# Fitting a minibinder to a DUF47 family protein

How does a small helical protein hold on to a surface where acidic, basic and greasy side chains lie close together? A charge that suits one neighbor may repel the next, and nonpolar patches need covering without stranding the polar groups around them. A DUF47 family protein from the Asgard group poses this problem for a 64-residue minibinder.

Target sequence: MSSDHISRQEMKALDILQDHLRQVLASIKELRGLVDDWFDGKSKNIEAHIEQLEKIENQADTIKWKILDELSGADTMLHREDFMRLVITIDEIVDYAEGTGHRVAFLSRWQPDQESISFIREMMDALFKMMMTLRESIFVLTQNSENSMNIAREIYDLERNIDKLHRNMTNHIYSIEIDHKTLSLALGFIDHLEDMADIGEKVTDAIRIIAVARKGSF

Starting binder: MILTEDEAKATARRLIRESFRAEGLTGPAGLAEAAKRIADTIDNIREAIRLNGSITLTQVESLA

Predicted starting complex, target first:
């Protein structure tokens, strides 16, 4: 039998965490829809996307506090503080997705060239894949710590890919004819995308801390 | 275990319907919410297959 034994209190908190992770993935999907409408010249839709991102953030915040309440009452739960840190770190992704959406409101007058569009879409695809991978890793975390860590290792490769895309997009933006205000806003936007990838990497570190501790605490 | 797209969709529908029934969410509001979650999960399954080239049972379970 594995040392990944789980209590009833842990199961309840982890079930609520799955609800939170649904919001995280929904926020990335909404941001992708916002970005797609920006690229298609549908700038009137951007405000509605931002309102939806704000709604998702509010829902995620409520679920986060519900998880933290459950964890605060789980006096016998091993690594309770590590799980609290995990939840708080995951929730930052939703805040950043909303903030990224707000940045597009300032940037939407710029119609990006096809190469810029391609870089941004690749970054969004990698972020979506990252969030699904985090969700899968957390889903198995207390059942199979080693499998959870193996799944989470993919996150480091995804972050390196997003970092490479960020550098290539940065080089591209400096190579095209673009006014300084738009250049500054575009760089800020892709910096936010990279920041979400960095948060995903921090979540992975938190997953590994829990996974390693669970292997040793049986 | 790798699933076909049809197998993944069928699995997701079954897991979500079973979960909602186990919670007693079987009235009209519960059925509507289950349908929304099924639709969202199927979209995520399609996206996972597009991005990864395949999908596993564990990935479907985590998305459901």
């Amino acid at each position: 039998m594995s040392s990944d034994h789980i209590s009833r209190q842990e199961m309840k908190a982890l079930d609520i965490l799955q609800d939170h992770l649904r919001q995280v993935l929904a926020s990335i999907k909404e941001l992708r829809g916002l970005v797609d409408d920006w690229f298609d010249g549908k700038s009137k839709n951007i405000e509605a996307h931002i309102e939806q991102l704000e709604k998702i953030e509010n829902q995620a915040d409520t679920i986060k506090w519900k998880i933290l309440d459950e964890l605060s009452g789980a006096d016998t739960m091993l690594h309770r503080e590590d799980f609290m840190r995990l939840v708080i770190t995951i929730d930052e992704i939703v805040d950043y997705a909303e903030g990224t959406g707000h940045r597009v409101a300032f940037l939407s007058r710029w119609q990006p060239d096809q190469e810029s569009i391609s870089f941004i879409r690749e970054m969004m695809d990698a972020l979506f894949k990252m969030m699904m991978t985090l969700r899968e890793s957390i889903f198995v975390l207390t059942q199979n710590s080693e499998n959870s860590m193996n799944i989470a290792r993919e996150i480091y490769d995804l972050e390196r890919n997003i970092d490479k895309l960020h550098r290539n997009m940065t080089n591209h933006i400096y190579s095209i004819e673009i006014d300084h205000k738009t250049l500054s806003l575009a760089l800020g936007f892709i910096d936010h995308l990279e920041d979400m990838a960095d948060i995903g990497e921090k979540v992975t570190d938190a997953i590994r801390i829990i996974a390693v501790a669970r292997k040793g605490s049986f | 275990m790798i699933l076909t797209e049809d197998e993944a969709k069928a699995t997701a529908r079954r897991l979500i319907r079973e979960s909602f029934r186990a919670e007693g969410l079987t009235g009209p509001a519960g059925l509507a919410e289950a349908a929304k979650r099924i639709a969202d999960t199927i979209d995520n399954i399609r996206e996972a297959i597009r991005l990864n080239g395949s999908i596993t049972l564990t990935q479907v379970e985590s998305l459901a």

All structures and binding changes here come from computation, not experiment. Each step makes substitutions in the working design, the best binder so far, and is judged against it.

## 1. E47D and L63I

Binder E47 forms a salt bridge with target R32 and lies against F128, while the backbone of binder L63 hydrogen-bonds to target R135. What do E47D and L63I do?

Predicted affinity is lower. The bridge, ring contact and hydrogen bond survive, but the shorter aspartate no longer rests against R32. Reach may matter, though either substitution could be responsible.

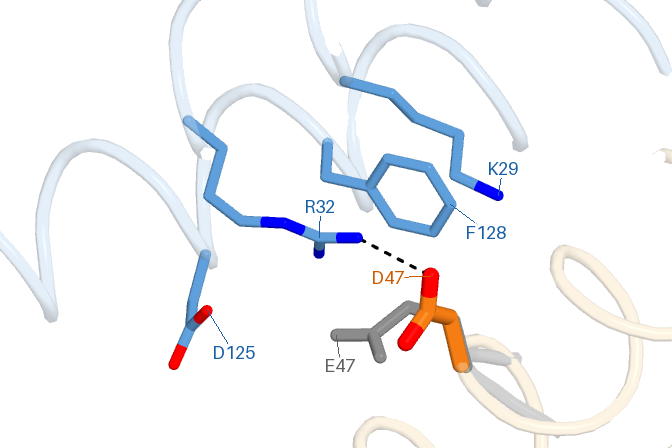
E47D near target K29, R32, D125 and F128, with the old side chain gray, the new one orange and target residues blue. These views use one predicted model apiece and draw its polar contacts as dashes; only those that persist from model to model count as bonds in the text.

## 2. Q59H and S62G

Binder Q59 hydrogen-bonds to target E136; binder S62 touches target E136 and F139 and bonds to R135 through its backbone. How do Q59H and S62G fare?

They come out far behind in the prediction, with no reliable placement on the target. Glycine may loosen the third helix, and histidine may not reproduce glutamine's bond.

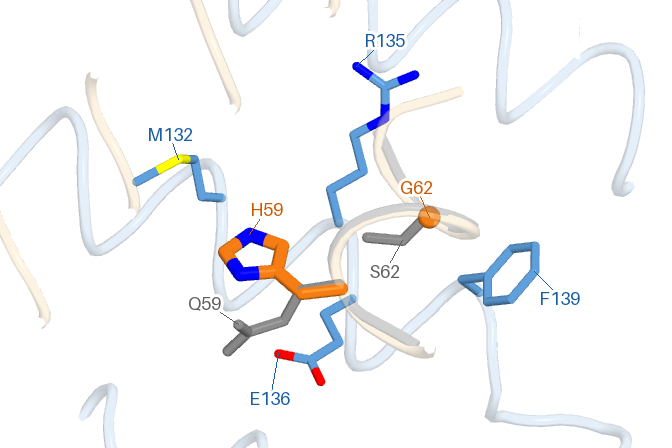
S62G and Q59H, overlaid on the earlier pose, with target M132, R135, E136 and F139.

## 3. R37H

Binder R37 lies against target R22, although both are positive. What follows from R37H?

The variant is less likely to bind, by the model, even though histidine keeps the contact and hydrogen-bonds to R22. Arginines can stack despite their charge, so the longer side chain may simply fit better.

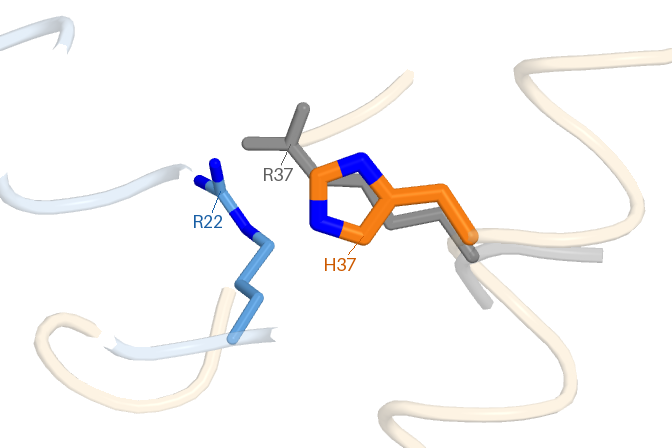
R37H beside target R22.

## 4. Q59E and S62T

Binder Q59 bonds to target E136, and binder S62 sits by target R135, E136 and F139. What about Q59E with S62T?

The pair is predicted to diminish binding. Threonine keeps serine's contacts and also leans on R135, but E59 trades a hydrogen bond for a like charge beside E136, the likelier culprit. Farther off, binder E47 loses its hold on target R32.

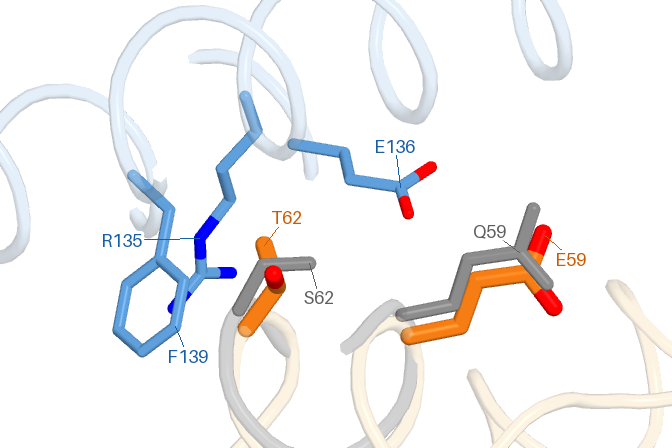
S62T and Q59E with target R135, E136 and F139.

## 5. A48S

Binder A48, in the second helix, rests against target M132. What does the hydroxyl added by A48S do?

It is predicted to boost binding, and S48 joins the working design. Serine is small enough to keep the M132 contact, but no new bond appears to explain the gain.

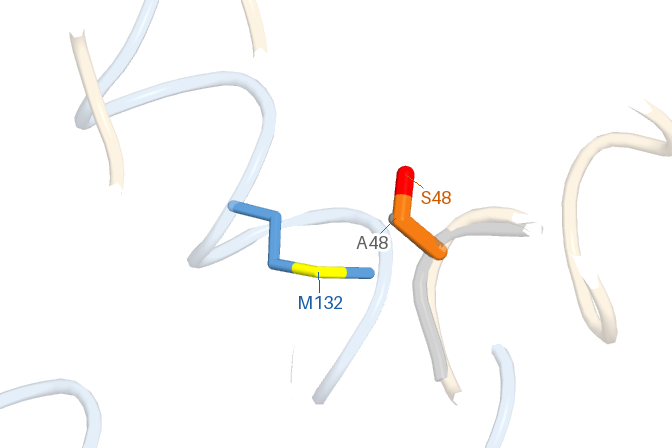
A48S beside target M132.

## 6. S19E

Binder S19, in the first helix, has no lasting contact with the target. Does S19E matter?

Predicted affinity is far lower. Glutamate only grazes target R22, while distant binder L51 loses contact with target F128. The binder may have shifted, but the local contacts do not account for so large a loss.

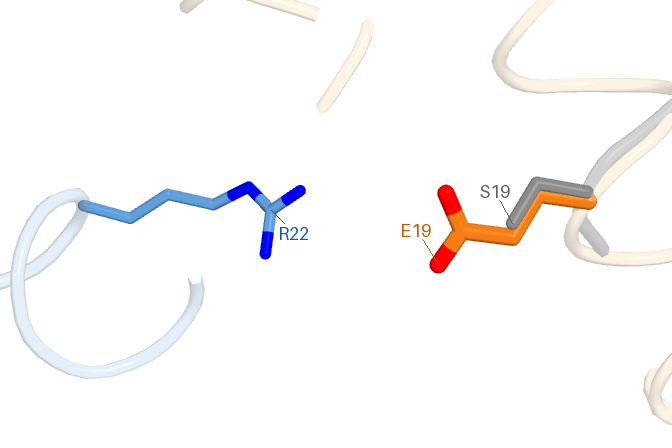
S19E near target R22.

## 7. D40T

Binder D40 just brushes target K29. What is the effect of D40T?

The variant is much less likely to bind, by the model, and its position becomes uncertain. A negative charge near this lysine may help even without close contact.

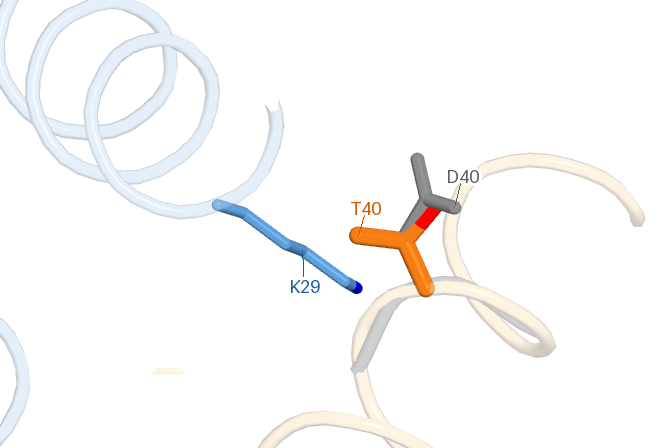
D40T, overlaid on the earlier pose, with target K29.

## 8. E47D, T58S and S62D

Binder E47 meets target R32 and F128, binder T58 touches target E136, and binder S62 meets target R135, E136 and F139. How do E47D, T58S and S62D combine?

They fall far behind in the prediction, leaving no dependable complex. An aspartate at 62 could repel E136, but the three effects cannot be separated.

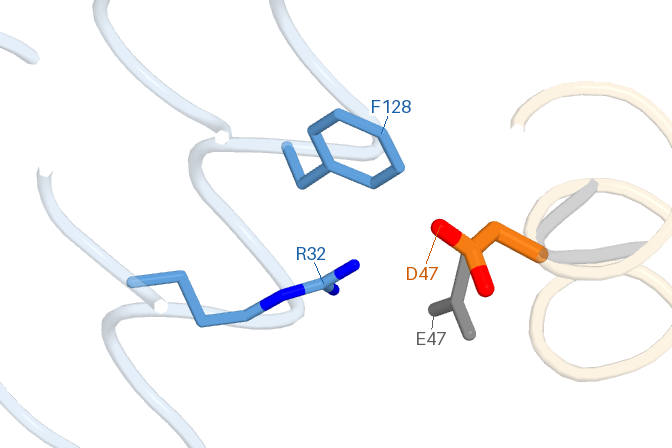
E47D, overlaid on the earlier pose, with target R32 and F128.

## 9. L51F, T58N and L63I

Binder L51 nestles among target D125, F128 and K129. Binder T58 touches target E136, and L63's backbone bonds to target R135. What comes of L51F, T58N and L63I?

Modelled affinity drops sharply, and no trustworthy arrangement emerges. A rigid ring may crowd the space that leucine fills, although the other substitutions could contribute.

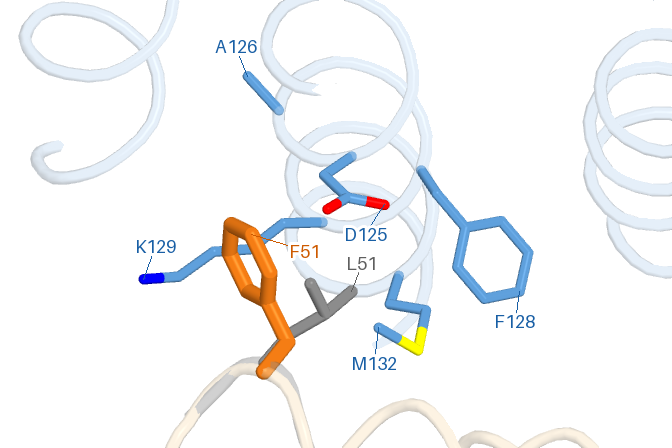
L51F, overlaid on the earlier pose, with target D125, A126, F128, K129 and M132.

## 10. E23K and E61Q

Binder E23 has no regular partner on the target, and binder E61 lies against target F139. Where do E23K and E61Q lead?

Predicted affinity is higher, and both are carried forward. K23 forms a salt bridge with target D15, while Q61 keeps the F139 contact without placing a charge against the ring. Either or both could supply the gain.

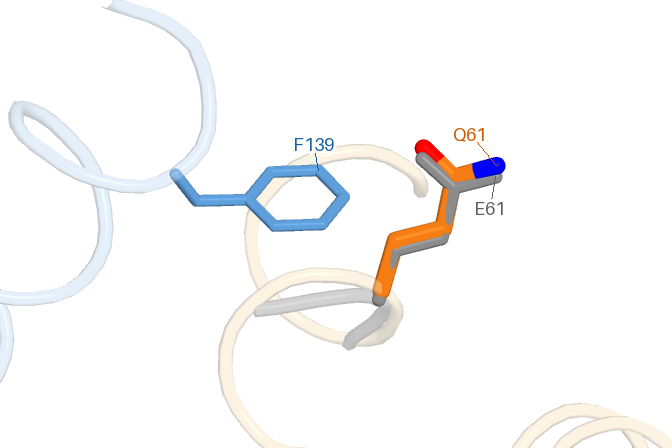
E61Q beside target F139.

## 11. E47K and L63Y

Binder E47 still pairs with target R32 beside F128, and L63's backbone bonds to target R135. What happens with E47K and L63Y?

Binding is predicted to diminish greatly, with no credible docking. Lysine would turn attraction to R32 into repulsion, a plausible cause, though the bulky tyrosine may also interfere.

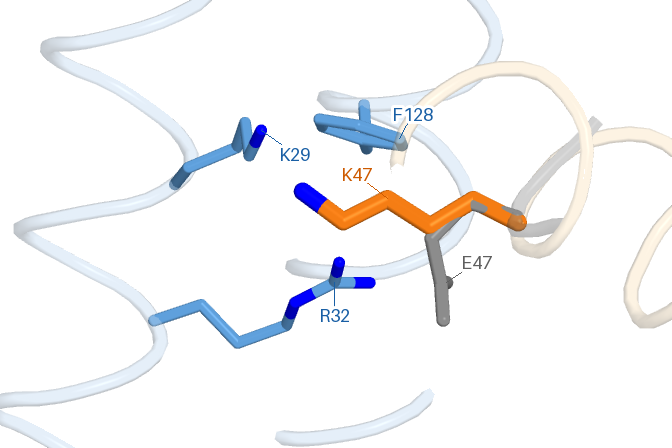
E47K, overlaid on the earlier pose, with target K29, R32 and F128.

## 12. R37K and E47D

Besides touching target R22, binder R37 now forms a salt bridge with target D19; binder E47 pairs with target R32. Both R37K and E47D preserve charge, so how do they compare?

They come out far behind in the prediction. K37 stays against R22 but loses D19, while D47 keeps its bridge. Binder D40 gains bridges to target R22 and K29, and T41 bonds to R22, but binder R50 and N52 lose their links to target D125 and K129. The binder seems to resettle, suggesting that shape matters alongside charge.

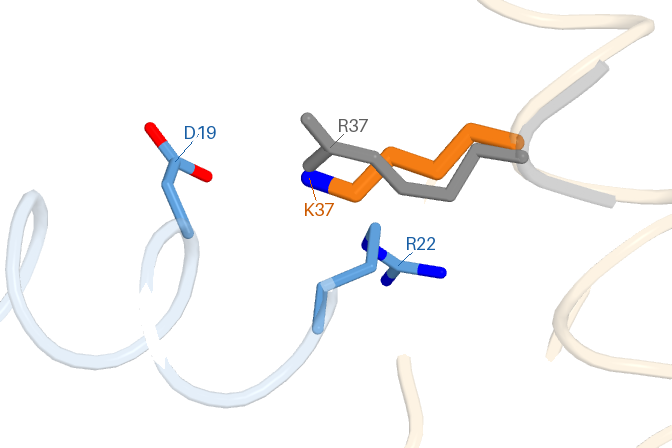
R37K with target D19 and R22.

## 13. P28E, D40I and N44D

Binder P28 makes no steady contact, D40 skims target K29, and binder N44 hydrogen-bonds to that lysine. What do P28E, D40I and N44D yield?

Predicted affinity is essentially unchanged, and the working design stays. E28 finds no partner, I40 still skims K29, and D44 forms a salt bridge with it. That charge may replace the one removed at 40, which would explain the contrast with D40T.

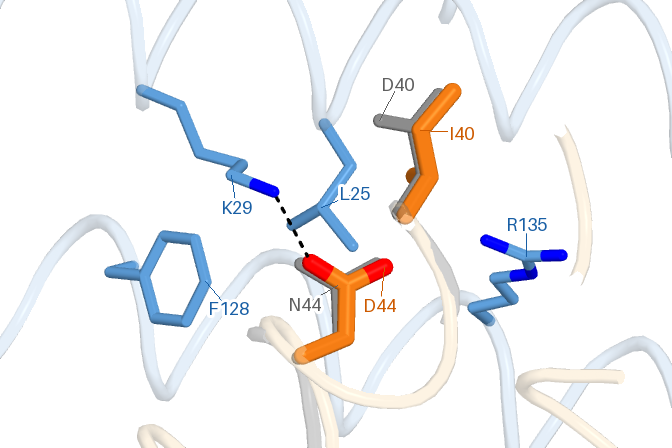
N44D and D40I with target L25, K29, F128 and R135.

## 14. R37A and Q59L

Binder R37 engages target D19 and R22, and binder Q59 bonds to target E136. What results from R37A and Q59L?

This variant is less likely to bind, by the model. Alanine reaches neither partner, and leucine touches target M132 and E136 without hydrogen bonding. Binder T56 picks up a bond to E136, but binder K23 and N52 lose target D15 and K129. The added greasy contact apparently cannot repay these losses.

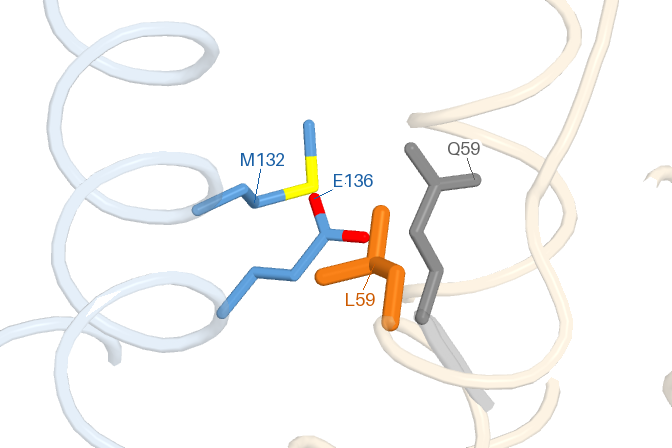
Q59L with target M132 and E136.

## 15. T58S, Q61E and L63F

Binder T58 lightly contacts target E136, F139 and V140. Binder Q61 rests on F139, and L63's backbone bonds to target R135. How does the model treat T58S, Q61E and L63F?

Predicted affinity falls. S58 bonds to E136, but binder Q59 stops doing so. F63 keeps the backbone bond and adds contact with target M132, while E61 remains against F139. The restored charge or the displaced glutamine bond may outweigh the additions.

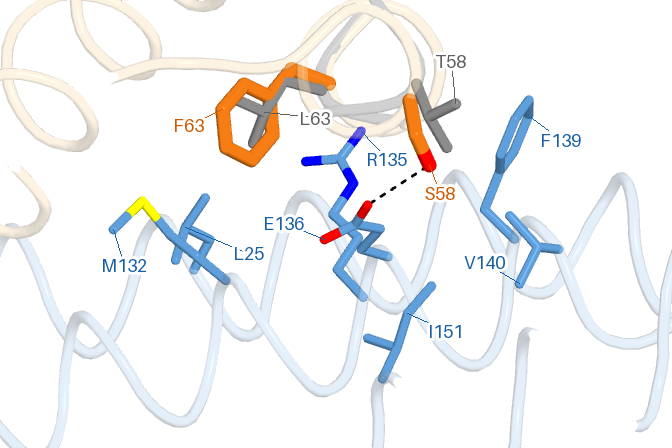
L63F and T58S with target L25, M132, R135, E136, F139, V140 and I151.

## 16. S19E, L31Q and A64S

Binder S19 and L31 have no persistent target contacts, and the backbone of terminal A64 bonds to target R22. What do S19E, L31Q and A64S do together?

They come out ahead in the prediction, and all are kept. S64 retains the backbone bond, Q31 has no target partner, and E19 sits near the like-charged target D15. Binder L63 exchanges its R135 bond for contact with target M132, and binder R37 loses target D19. These contacts do not clearly explain the gain. Since S19E fared badly alone in step 6, its effect seems to depend on the surrounding sequence.

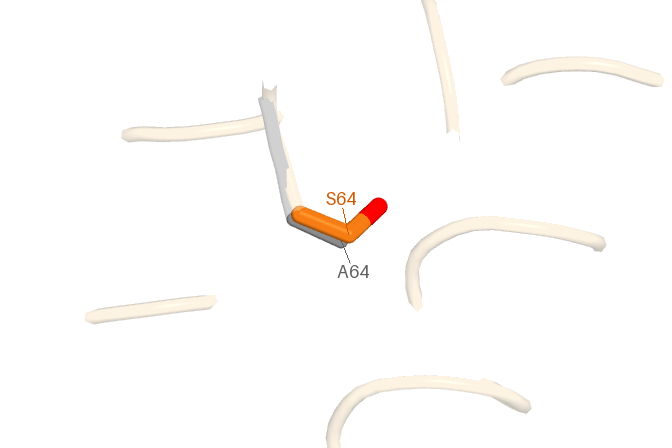
A64S, with no target residue close enough to be drawn.

## What this target asks of a binder

The best design carries S19E, E23K, L31Q, A48S, E61Q and A64S. Its predicted affinity is far higher than the starting binder's, and its interface is modelled with confidence.

Final binder: MILTEDEAKATARRLIREEFRAKGLTGPAGQAEAAKRIADTIDNIRESIRLNGSITLTQVQSLS

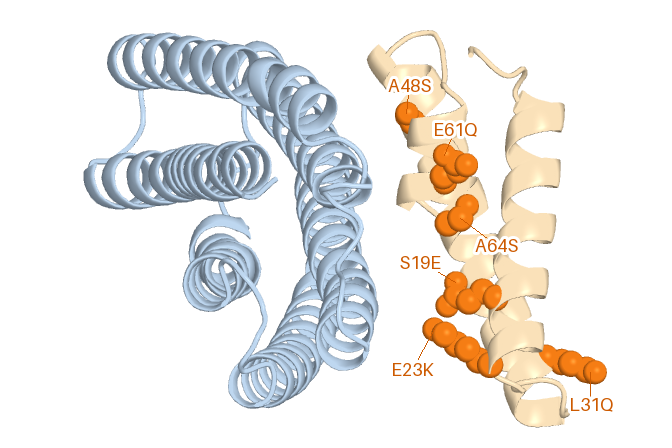
The final complex, with the target pale blue, the binder pale orange and side chains that differ from the start as orange spheres.

Along the binder's second helix, the predictions favor arginine at 37 against target R22, and acidic or hydrogen-bonding groups facing target K29, supplied here by D40, D43 and N44. They favor glutamate at 47 for target R32 and a small serine at 48 against target M132. Binder L51 covers target F128, flanked by binder R50 and N52, which bond to target D125 and K129.

On the third helix, they favor neutral polar side chains: Q59 for target E136, and T58, Q61 and S62 around target F139. The binder's backbone at 62 and 64 bonds to target R135 and R22, and its L63 meets target M132. From the first helix, lysine at 23 reaches target D15.

The predictions discourage replacing binder R37, shortening or reversing the charge of E47, removing acid near target K29 without replacement, adding acid beside target E136, and putting a ring at 51 or glycine at 62. Apart from R37H and D40T, these warnings rest on combined substitutions and remain inferences.